Antibody Fv design against a Bifidobacterium adolescentis helix-turn-helix regulator

The target was a helix-turn-helix transcriptional regulator from Bifidobacterium adolescentis.

Target sequence: MQIIGYMTSHRKQHLEATDVAREFGYGREHFCRLFRKATGKTFKEFLTDLRLDDACRKLSGSSVSIASIARECGFPDTRALQTAVQRKYGIRAQEYRERYENRN

Starting Fv, with heavy (HC) and light (LC) chains each numbered sequentially: VH: EVQLVESGAEVKKPGASVKVSCKASGYTFTKYFIHWVRQAPGQRLEWMGWINPNSGDKKYSQKFQDRVTITRDTSASTAYMELSSLRSEDTAIYYCARGPDSSYYDSDGSSSPYFQYWGQGTLVTVSS VL: QSALTQPASVSGSPGQSITISCTGTSSDVGSAIFVSWFQQHPGKAPKLMLYDLDKRPSGVSSRFSGSKSGNTASLTISGLQAEDEADYYCSSPAPGRRAVFGGGTKLTVL

The predicted pose of the binder on its target:
């Protein structure tokens, strides 16, 4: 019950499956299998989706640069953020911003 | 056969300390964490802390941090839990239990479950 | 903090199936697969019945099964027998290799 909460609390920092597995007393390979069984996603996919939720709020709710958003949300670089936006929405981060800015 | 055998029951007065031992056999003592869990009469299981017998590293529940000391003697394959400044509400059965592998990098990718093996429990009674 | 909620008691008749729930806080959604279940008879140490949600240690009857829905893990005992009367505890790992226990459920077999 605690593992997803830990990932959520640490999503903006460097976080690897090995470190989370160790934190909870699991071997890495066993943890990754259980995690995929529990969530339907790999550890990396799940973490990316947590970070993407934050990034999309910043894209639509601010004028902060895409590079700064990637850094602030815990993506390794701007390309990782672009890939995540493209995968989920089929568009680039700037287009996401243009379509959804001021949507409140 | 994996066994955890605890020391015998203790009767203590308020303000005293108690030290419970947990002798492990049937496996490599330093391979697995040892946890301490207590249960007051009619109450829930309450986690107190662990020790990594390989490194000597330990972690305590915040509730007990100021009063508990967990140690081990690897040559005796024995873990110890000492609770100081005893109060009547410390009357409980104190269990040791084997936790996960102390290695962070298991070569076969498997993990040992928490608490597959338990000591028989040590009743500590605190009475004036 | 990190509380696991169980019903205080559950009852059933011999041969029935019963289910005991273990619910984390709403902030722990989706992590129920890492839950363990322990059976405790009076005067005895707890016995591990299930770990990693639904895995049985060697020697545990297939009448004991585990499942989850959201942040709730469930222990189901089928073909209820008199010896199943005991206290049942769920447990979850916590950060720093800590463990958290539920409050326990008294199972009565009528």
């Amino acid at each position: 019950m605690q593992i997803i909460g830990y990932m959520t609390s640490h999503r903006k920092q460097h976080l690897e499956a090995t470190d989370v597995a160790r934190e909870f007393g699991y071997g890495r390979e066993h943890f990754c299998r259980l995690f995929r069984k529990a969530t339907g996603k790999t550890f990396k996919e799940f973490l990316t989706d947590l970070r993407l939720d934050d990034a999309c709020r910043k894209l639509s709710g601010s004028s902060v640069s895409i590079a700064s958003i990637a850094r602030e949300c815990g993506f390794p670089d701007t390309r990782a953020l672009q890939t995540a936006v493209q995968r989920k929405y089929g568009i680039r981060a700037q287009e996401y911003r243009e379509r959804y800015e001021n949507r409140n | 056969e994996v066994q955890l055998v605890e020391s015998g029951a203790e009767v203590k007065k308020p303000g005293a300390s108690v030290k419970v031992s947990c002798k492990a056999s049937g496996y490599t003592f330093t391979k697995y964490f040892i946890h301490w869990v207590r249960q007051a009469p009619g109450q829930r299981l309450e986690w107190m802390g662990w020790i990594n017998p390989n490194s000597g590293d330990k972690k305590y529940s915040q509730k007990f941090q100021d009063r508990v000391t967990i140690t081990r003697d690897t040559s005796a394959s024995t873990a110890y839990m000492e609770l100081s400044s005893l109060r009547s509400e410390d009357t409980a059965i104190y269990y040791c239990a084997r936790g996960p592998d102390s290695s962070y990098y298991d070569s076969d990718g498997s993990s040992s479950p928490y608490f597959q093996y338990w000591g028989q429990g040590t009743l500590v009674t605190v009475s004036s | 903090q990190s509380a696991l909620t169980q019903p205080a008691s559950v009852s059933g008749s011999p041969g029935q199936s019963i289910t005991i729930s273990c619910t984390g806080t709403s902030s722990d959604v989706g992590s129920a697969i890492f839950v363990s279940w322990f059976q405790q008879h009076p005067g005895k140490a707890p016995k591990l019945m299930l770990y990693d949600l639904d895995k049985r240690p060697s020697g545990v009857s297939s009448r004991f099964s585990g499942s989850k829905s959201g942040n709730t893990a469930s222990l189901t005992i089928s073909g209820l027998q008199a010896e199943d009367e005991a206290d049942y505890y769920c447990s979850s790992p916590a950060p720093g290799r800590r463990a958290v226990f539920g409050g326990g459920t008294k199972l009565t077999v009528l």

The structures and binding effects described here, however plausible, were computed and not measured.

Round 1 combined HC Tyr104→Asn in CDR-H3 with LC Arg97→Leu in CDR-L3. Tyr104 had rested against target Arg22, while Arg97 had hydrogen-bonded to the backbone of target Arg22 and Glu23 and touched Gly25. The variant scored below the parent sequence and was dropped. Asn104 only grazed Arg22. Leu97 kept the main-chain bond to Glu23 and lay against Phe24 and Gly25, but its nonpolar side chain could not bond to Arg22. That loss may have mattered, although the mutations were not tested separately.

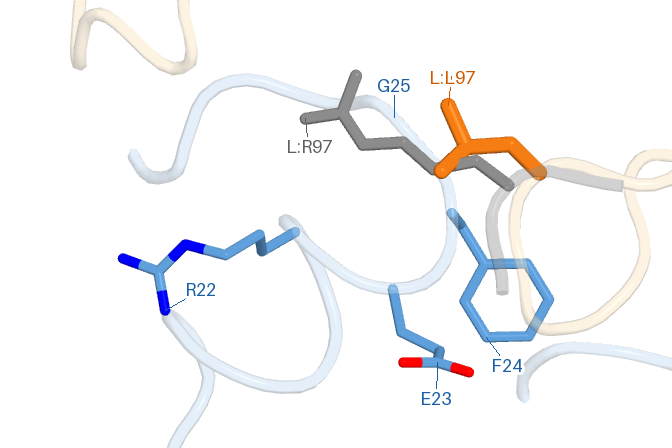
LC Arg97→Leu beside target Arg22, Glu23, Phe24 and Gly25, with the old side chain gray, the new one orange and target residues blue. These views use one predicted model apiece and draw its polar contacts as dashes; the discussion ignores those that don't recur across predictions.

Round 2 made LC Ile33→Leu and LC Phe34→Tyr in CDR-L1. Ile33 had contacted target Lys37 and Ala38, and Phe34 had sat among target Ile3, Tyr26, Phe31 and Leu34. Predicted binding was far weaker, so neither was kept. The variant could not be placed reliably on the target. Tyrosine's hydroxyl may have been hard to accommodate in such hydrophobic surroundings, or leucine's different branching may have spoiled the fit.

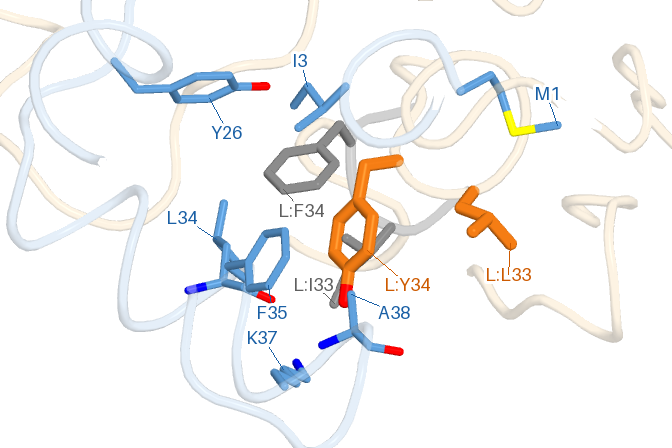
LC Ile33→Leu and Phe34→Tyr, overlaid on the earlier pose near target Ile3, Tyr26, Leu34, Lys37 and Ala38.

Round 3 paired LC Ile33→Thr with LC Phe34→Tyr, replacing the same contacts with the target's Lys37, Ala38 and hydrophobic patch. This pair scored far below the parent sequence and was discarded. Again, no dependable binding mode emerged. Tyr34 was the shared suspect, but both variants also removed Ile33, which could have been responsible instead.

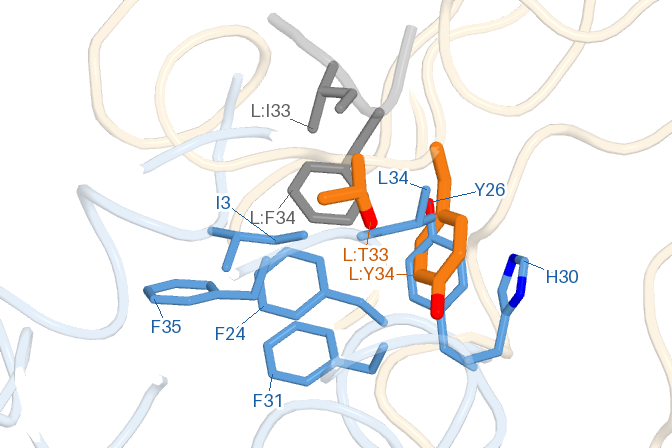
LC Ile33→Thr and Phe34→Tyr, overlaid on the earlier pose near target Ile3, Tyr26, Phe31 and Leu34.

Round 4 introduced HC Pro100→Asn in CDR-H3 and LC Asp52→Trp in CDR-L2. Pro100 had lain against target Gly25, and Asp52 had hydrogen-bonded to target His30 while touching Leu34. Predicted affinity decreased sharply, and the parent sequence stayed. The modelled pose was too uncertain to assign contacts. A bulky indole probably could not replace a small carboxylate beside His30, and removing proline might also have loosened CDR-H3.

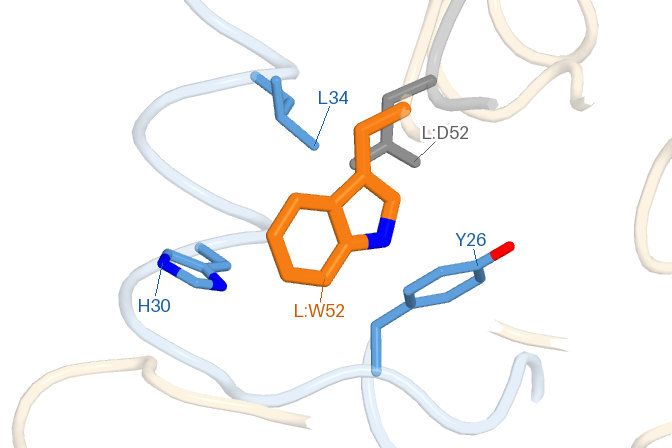
LC Asp52→Trp near target Tyr26, His30 and Leu34.

Round 5 tested HC Tyr105→Phe in CDR-H3 with LC Lys55→Arg in CDR-L2. Tyr105 had only brushed target Thr18 and Arg22, and Lys55 had been just within reach of target His30. The pair was predicted to destabilize the complex severely and was rejected. No credible pose was found, and the marginal original contacts did not explain such a large effect from conservative mutations.

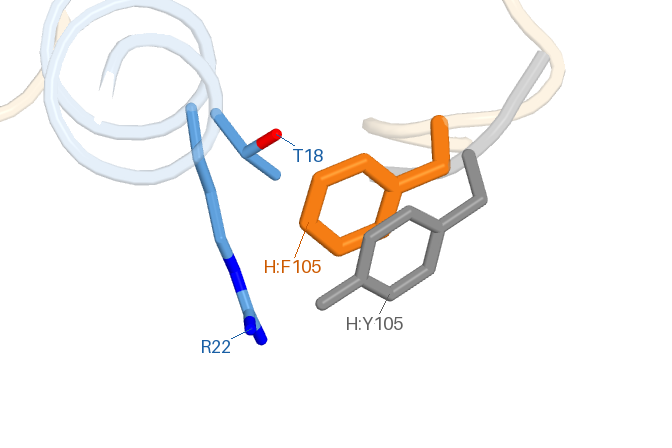
HC Tyr105→Phe near target Thr18 and Arg22.

Round 6 changed only LC Pro95→Ser, where the CDR-L3 proline had nestled against target Tyr6, Glu23 and Phe24. The mutation was predicted to strengthen binding and entered the parent sequence. Ser95 preserved that packing and added a main-chain hydrogen bond with target Met1. Unlike proline, serine has a backbone NH and allows more conformations, either of which could have helped the loop meet the target's N-terminus.

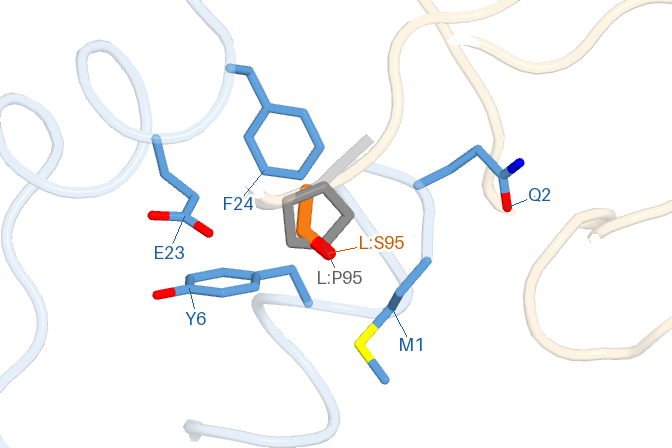
LC Pro95→Ser among target Met1, Gln2, Tyr6, Glu23 and Phe24.

Round 7 tried LC Gly96→Tyr in CDR-L3, where the glycine's backbone had hydrogen-bonded to target Glu23. Predicted binding was weaker, and glycine was retained. Tyr96 made the same bonds and gained nothing, so the contacts did not account for the decline. The loop may have favored a backbone shape that glycine adopts more easily.

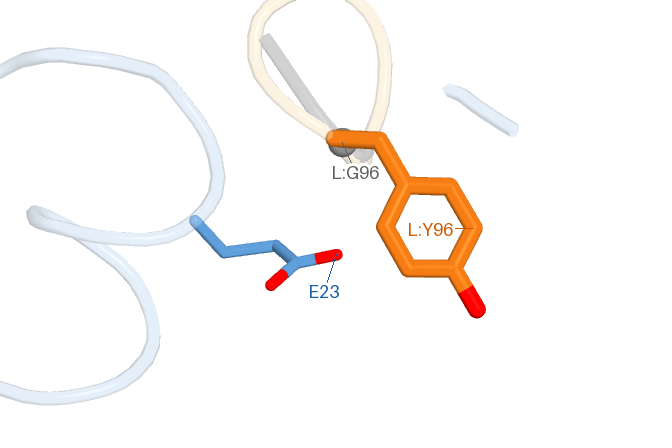
LC Gly96→Tyr beside target Glu23.

Round 8 combined LC Pro93→Met with LC Gly96→Tyr. In CDR-L3, Pro93 had leaned on target Tyr26 and Gly96 had bonded to target Glu23. Together they were predicted to weaken binding greatly and were not adopted. Both local contacts survived, but HC Tyr114 lost its hydrogen bond to the target Phe24 backbone, LC Ser95 left target Tyr6, and LC Arg97 pressed against the like-charged target Arg22. The drop exceeded that for Tyr96 alone, suggesting that Pro93 helped hold the loop in position.

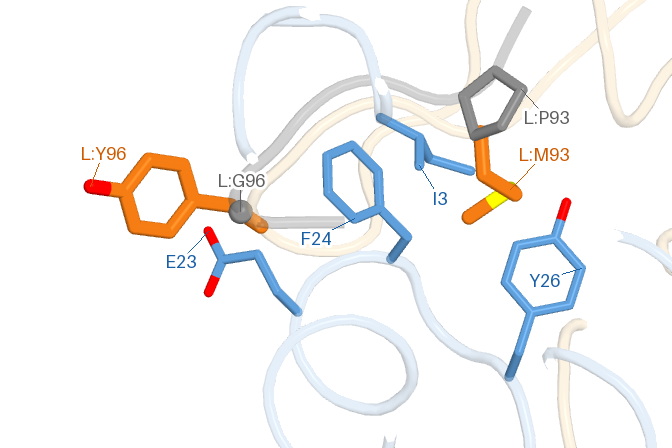
LC Pro93→Met and Gly96→Tyr with target Ile3, Glu23, Phe24 and Tyr26.

Round 9 made HC Asp106→Leu in CDR-H3 and LC Ser95→Tyr. Asp106 had scarcely reached target Arg28, whereas Ser95 had bonded to target Met1 and contacted Tyr6, Glu23 and Phe24. The variant scored far below the parent sequence and was set aside. Its placement on the target was unresolved. Tyrosine may have overfilled a space suited to serine or proline, though losing the negative charge near Arg28 could also have contributed.

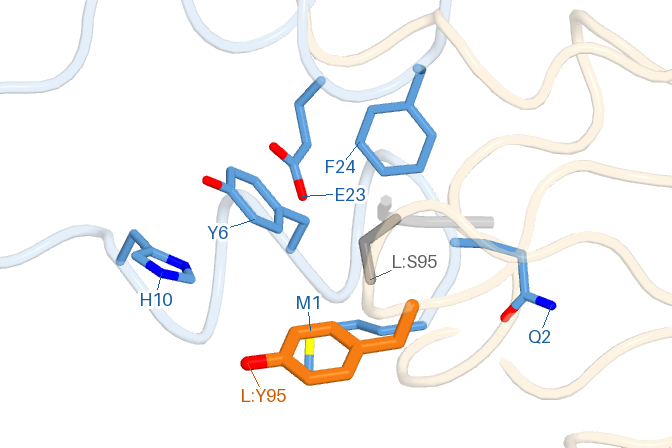
LC Ser95→Tyr, overlaid on the earlier pose near target Met1, Tyr6, Glu23 and Phe24.

Round 10 tested LC Pro57→Ala at a CDR-L2 position with no persistent target contact. Predicted affinity was essentially unchanged, and the parent sequence stood. Alanine made no lasting contact either, consistent with a position outside the interface.

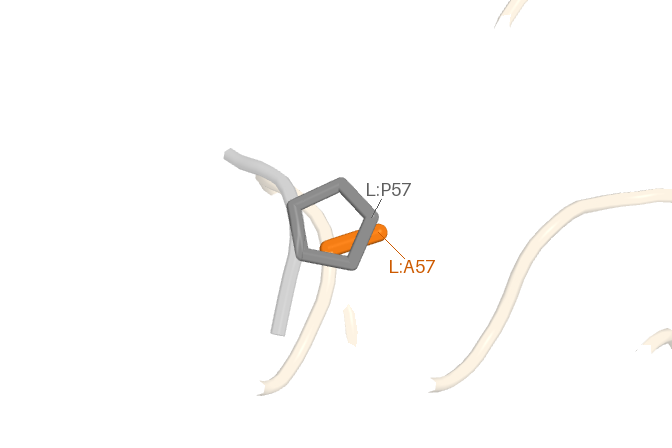
LC Pro57→Ala, with no target residue close enough to show.

Round 11 brought together HC Tyr105→Asp and LC Ala94→Leu. In this parent sequence Tyr105 had no consistent target contact, and Ala94, in CDR-L3, had only skimmed target Met1, Glu23 and Phe24. Predicted affinity increased, and both mutations were carried forward. Asp105 remained out of steady contact, while Leu94 packed against target Met1 and Gln2. The longer hydrophobic side chain offered a likely explanation, but an indirect contribution from Asp105 could not be excluded.

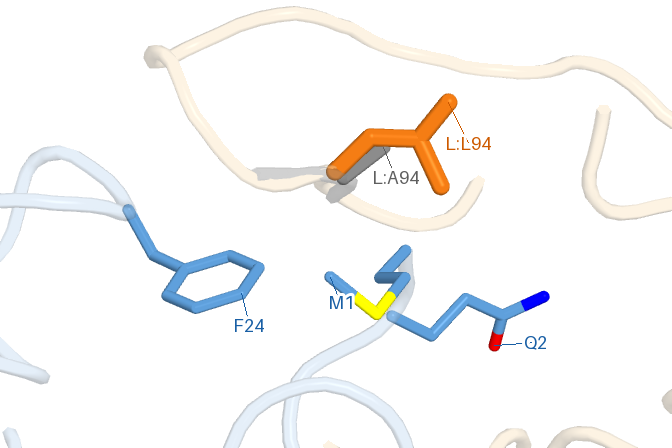
LC Ala94→Leu beside target Met1, Gln2 and Phe24.

Round 12 made HC Tyr104→Pro, replacing the ring that had rested on target Arg22. The variant scored about level with the parent sequence and was not adopted. Pro104 contacted target Tyr26 instead, so one packing interaction may have offset the other. The tyrosine's contact with Arg22 thus appeared replaceable.

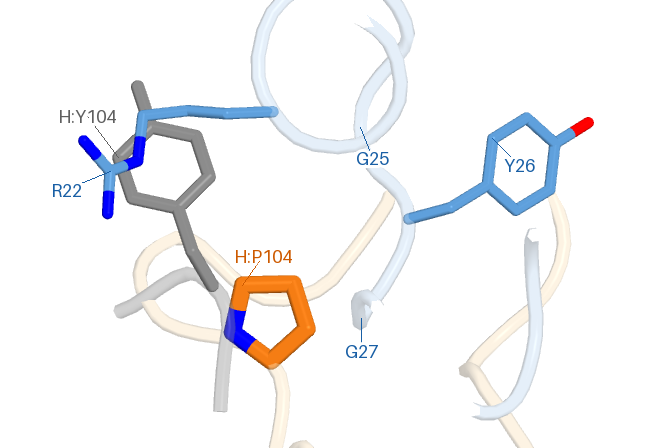
HC Tyr104→Pro near target Arg22, Gly25, Tyr26 and Gly27.

Round 13 tried HC Asp108→Ser, at a CDR-H3 residue that had not regularly touched the target. Predicted binding stayed much the same, and aspartate was kept. Serine also formed no stable contact, suggesting that this charge mattered little.

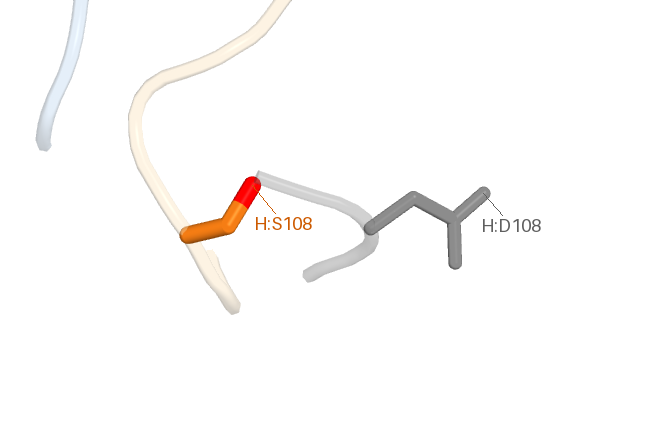
HC Asp108→Ser, with the earlier binder overlaid on the new pose and no target residue close enough to show.

Round 14 combined LC Asp28→Gln in CDR-L1 with LC Ser95→Pro. Asp28 had contacted target Gln2. Ser95 had hydrogen-bonded to the target Met1 backbone through both its main chain and side chain, and had touched Tyr6, Glu23 and Phe24. The pair was predicted to weaken binding and was dropped. Gln28 left Gln2 and merely grazed target Thr8, while Pro95 packed against Met1, Tyr6, Glu23 and Phe24 without the hydrogen bonds. Their loss was a likely cost, in agreement with round 6, though Gln28 may have added to it.

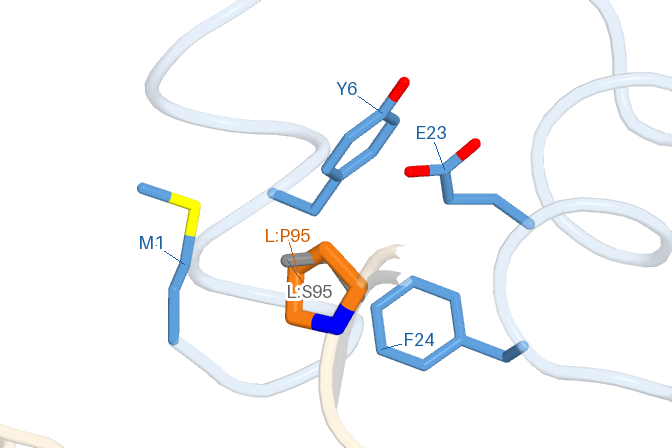
LC Ser95→Pro among target Met1, Tyr6, Glu23 and Phe24.

The best design was the one from round 11, carrying LC Pro95→Ser, LC Ala94→Leu and HC Tyr105→Asp. Its predicted binding was far stronger than that of the starting Fv, and its interface was modelled with moderate confidence.

Final sequence: VH: EVQLVESGAEVKKPGASVKVSCKASGYTFTKYFIHWVRQAPGQRLEWMGWINPNSGDKKYSQKFQDRVTITRDTSASTAYMELSSLRSEDTAIYYCARGPDSSYDDSDGSSSPYFQYWGQGTLVTVSS VL: QSALTQPASVSGSPGQSITISCTGTSSDVGSAIFVSWFQQHPGKAPKLMLYDLDKRPSGVSSRFSGSKSGNTASLTISGLQAEDEADYYCSSPLSGRRAVFGGGTKLTVL

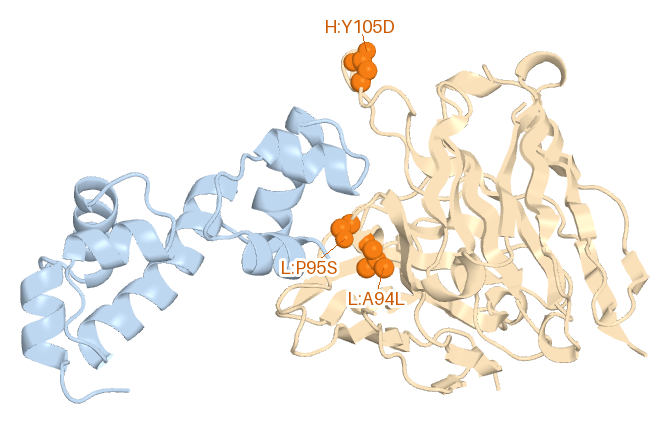
The final complex, with the target pale blue, the binder pale orange and side chains that differ from the start as orange spheres.

Overall, the predictions favored an interface carried largely by the light chain. At the target's N-terminus, they preferred a small hydrogen-bonding serine at LC 95 and were consistent with a larger hydrophobic residue at LC 94. LC Pro93, Gly96 and Arg97 appeared to suit the target stretch from Arg22 to Tyr26 by supplying loop shape and bonds to its backbone. Nonpolar LC Phe34 covered target Ile3, Tyr26, Phe31, Leu34 and Phe35, with LC Ile33 alongside at Ile4 and Ala38. Polar contacts came from LC Asp52 and HC Ser111 to target His30, from HC Tyr114 to the target Phe24 backbone, and from a salt bridge between LC Asp54 and target Lys37, though none was tested alone.

The predictions argued against tyrosine at LC 96 and, on evidence from paired mutations only, against tyrosine at LC 34 or 95, tryptophan at LC 52, methionine at LC 93 and the combination of HC Phe105 with LC Arg55. The single mutations tried at LC 57, HC 104 and HC 108 were tolerated but offered no predicted gain.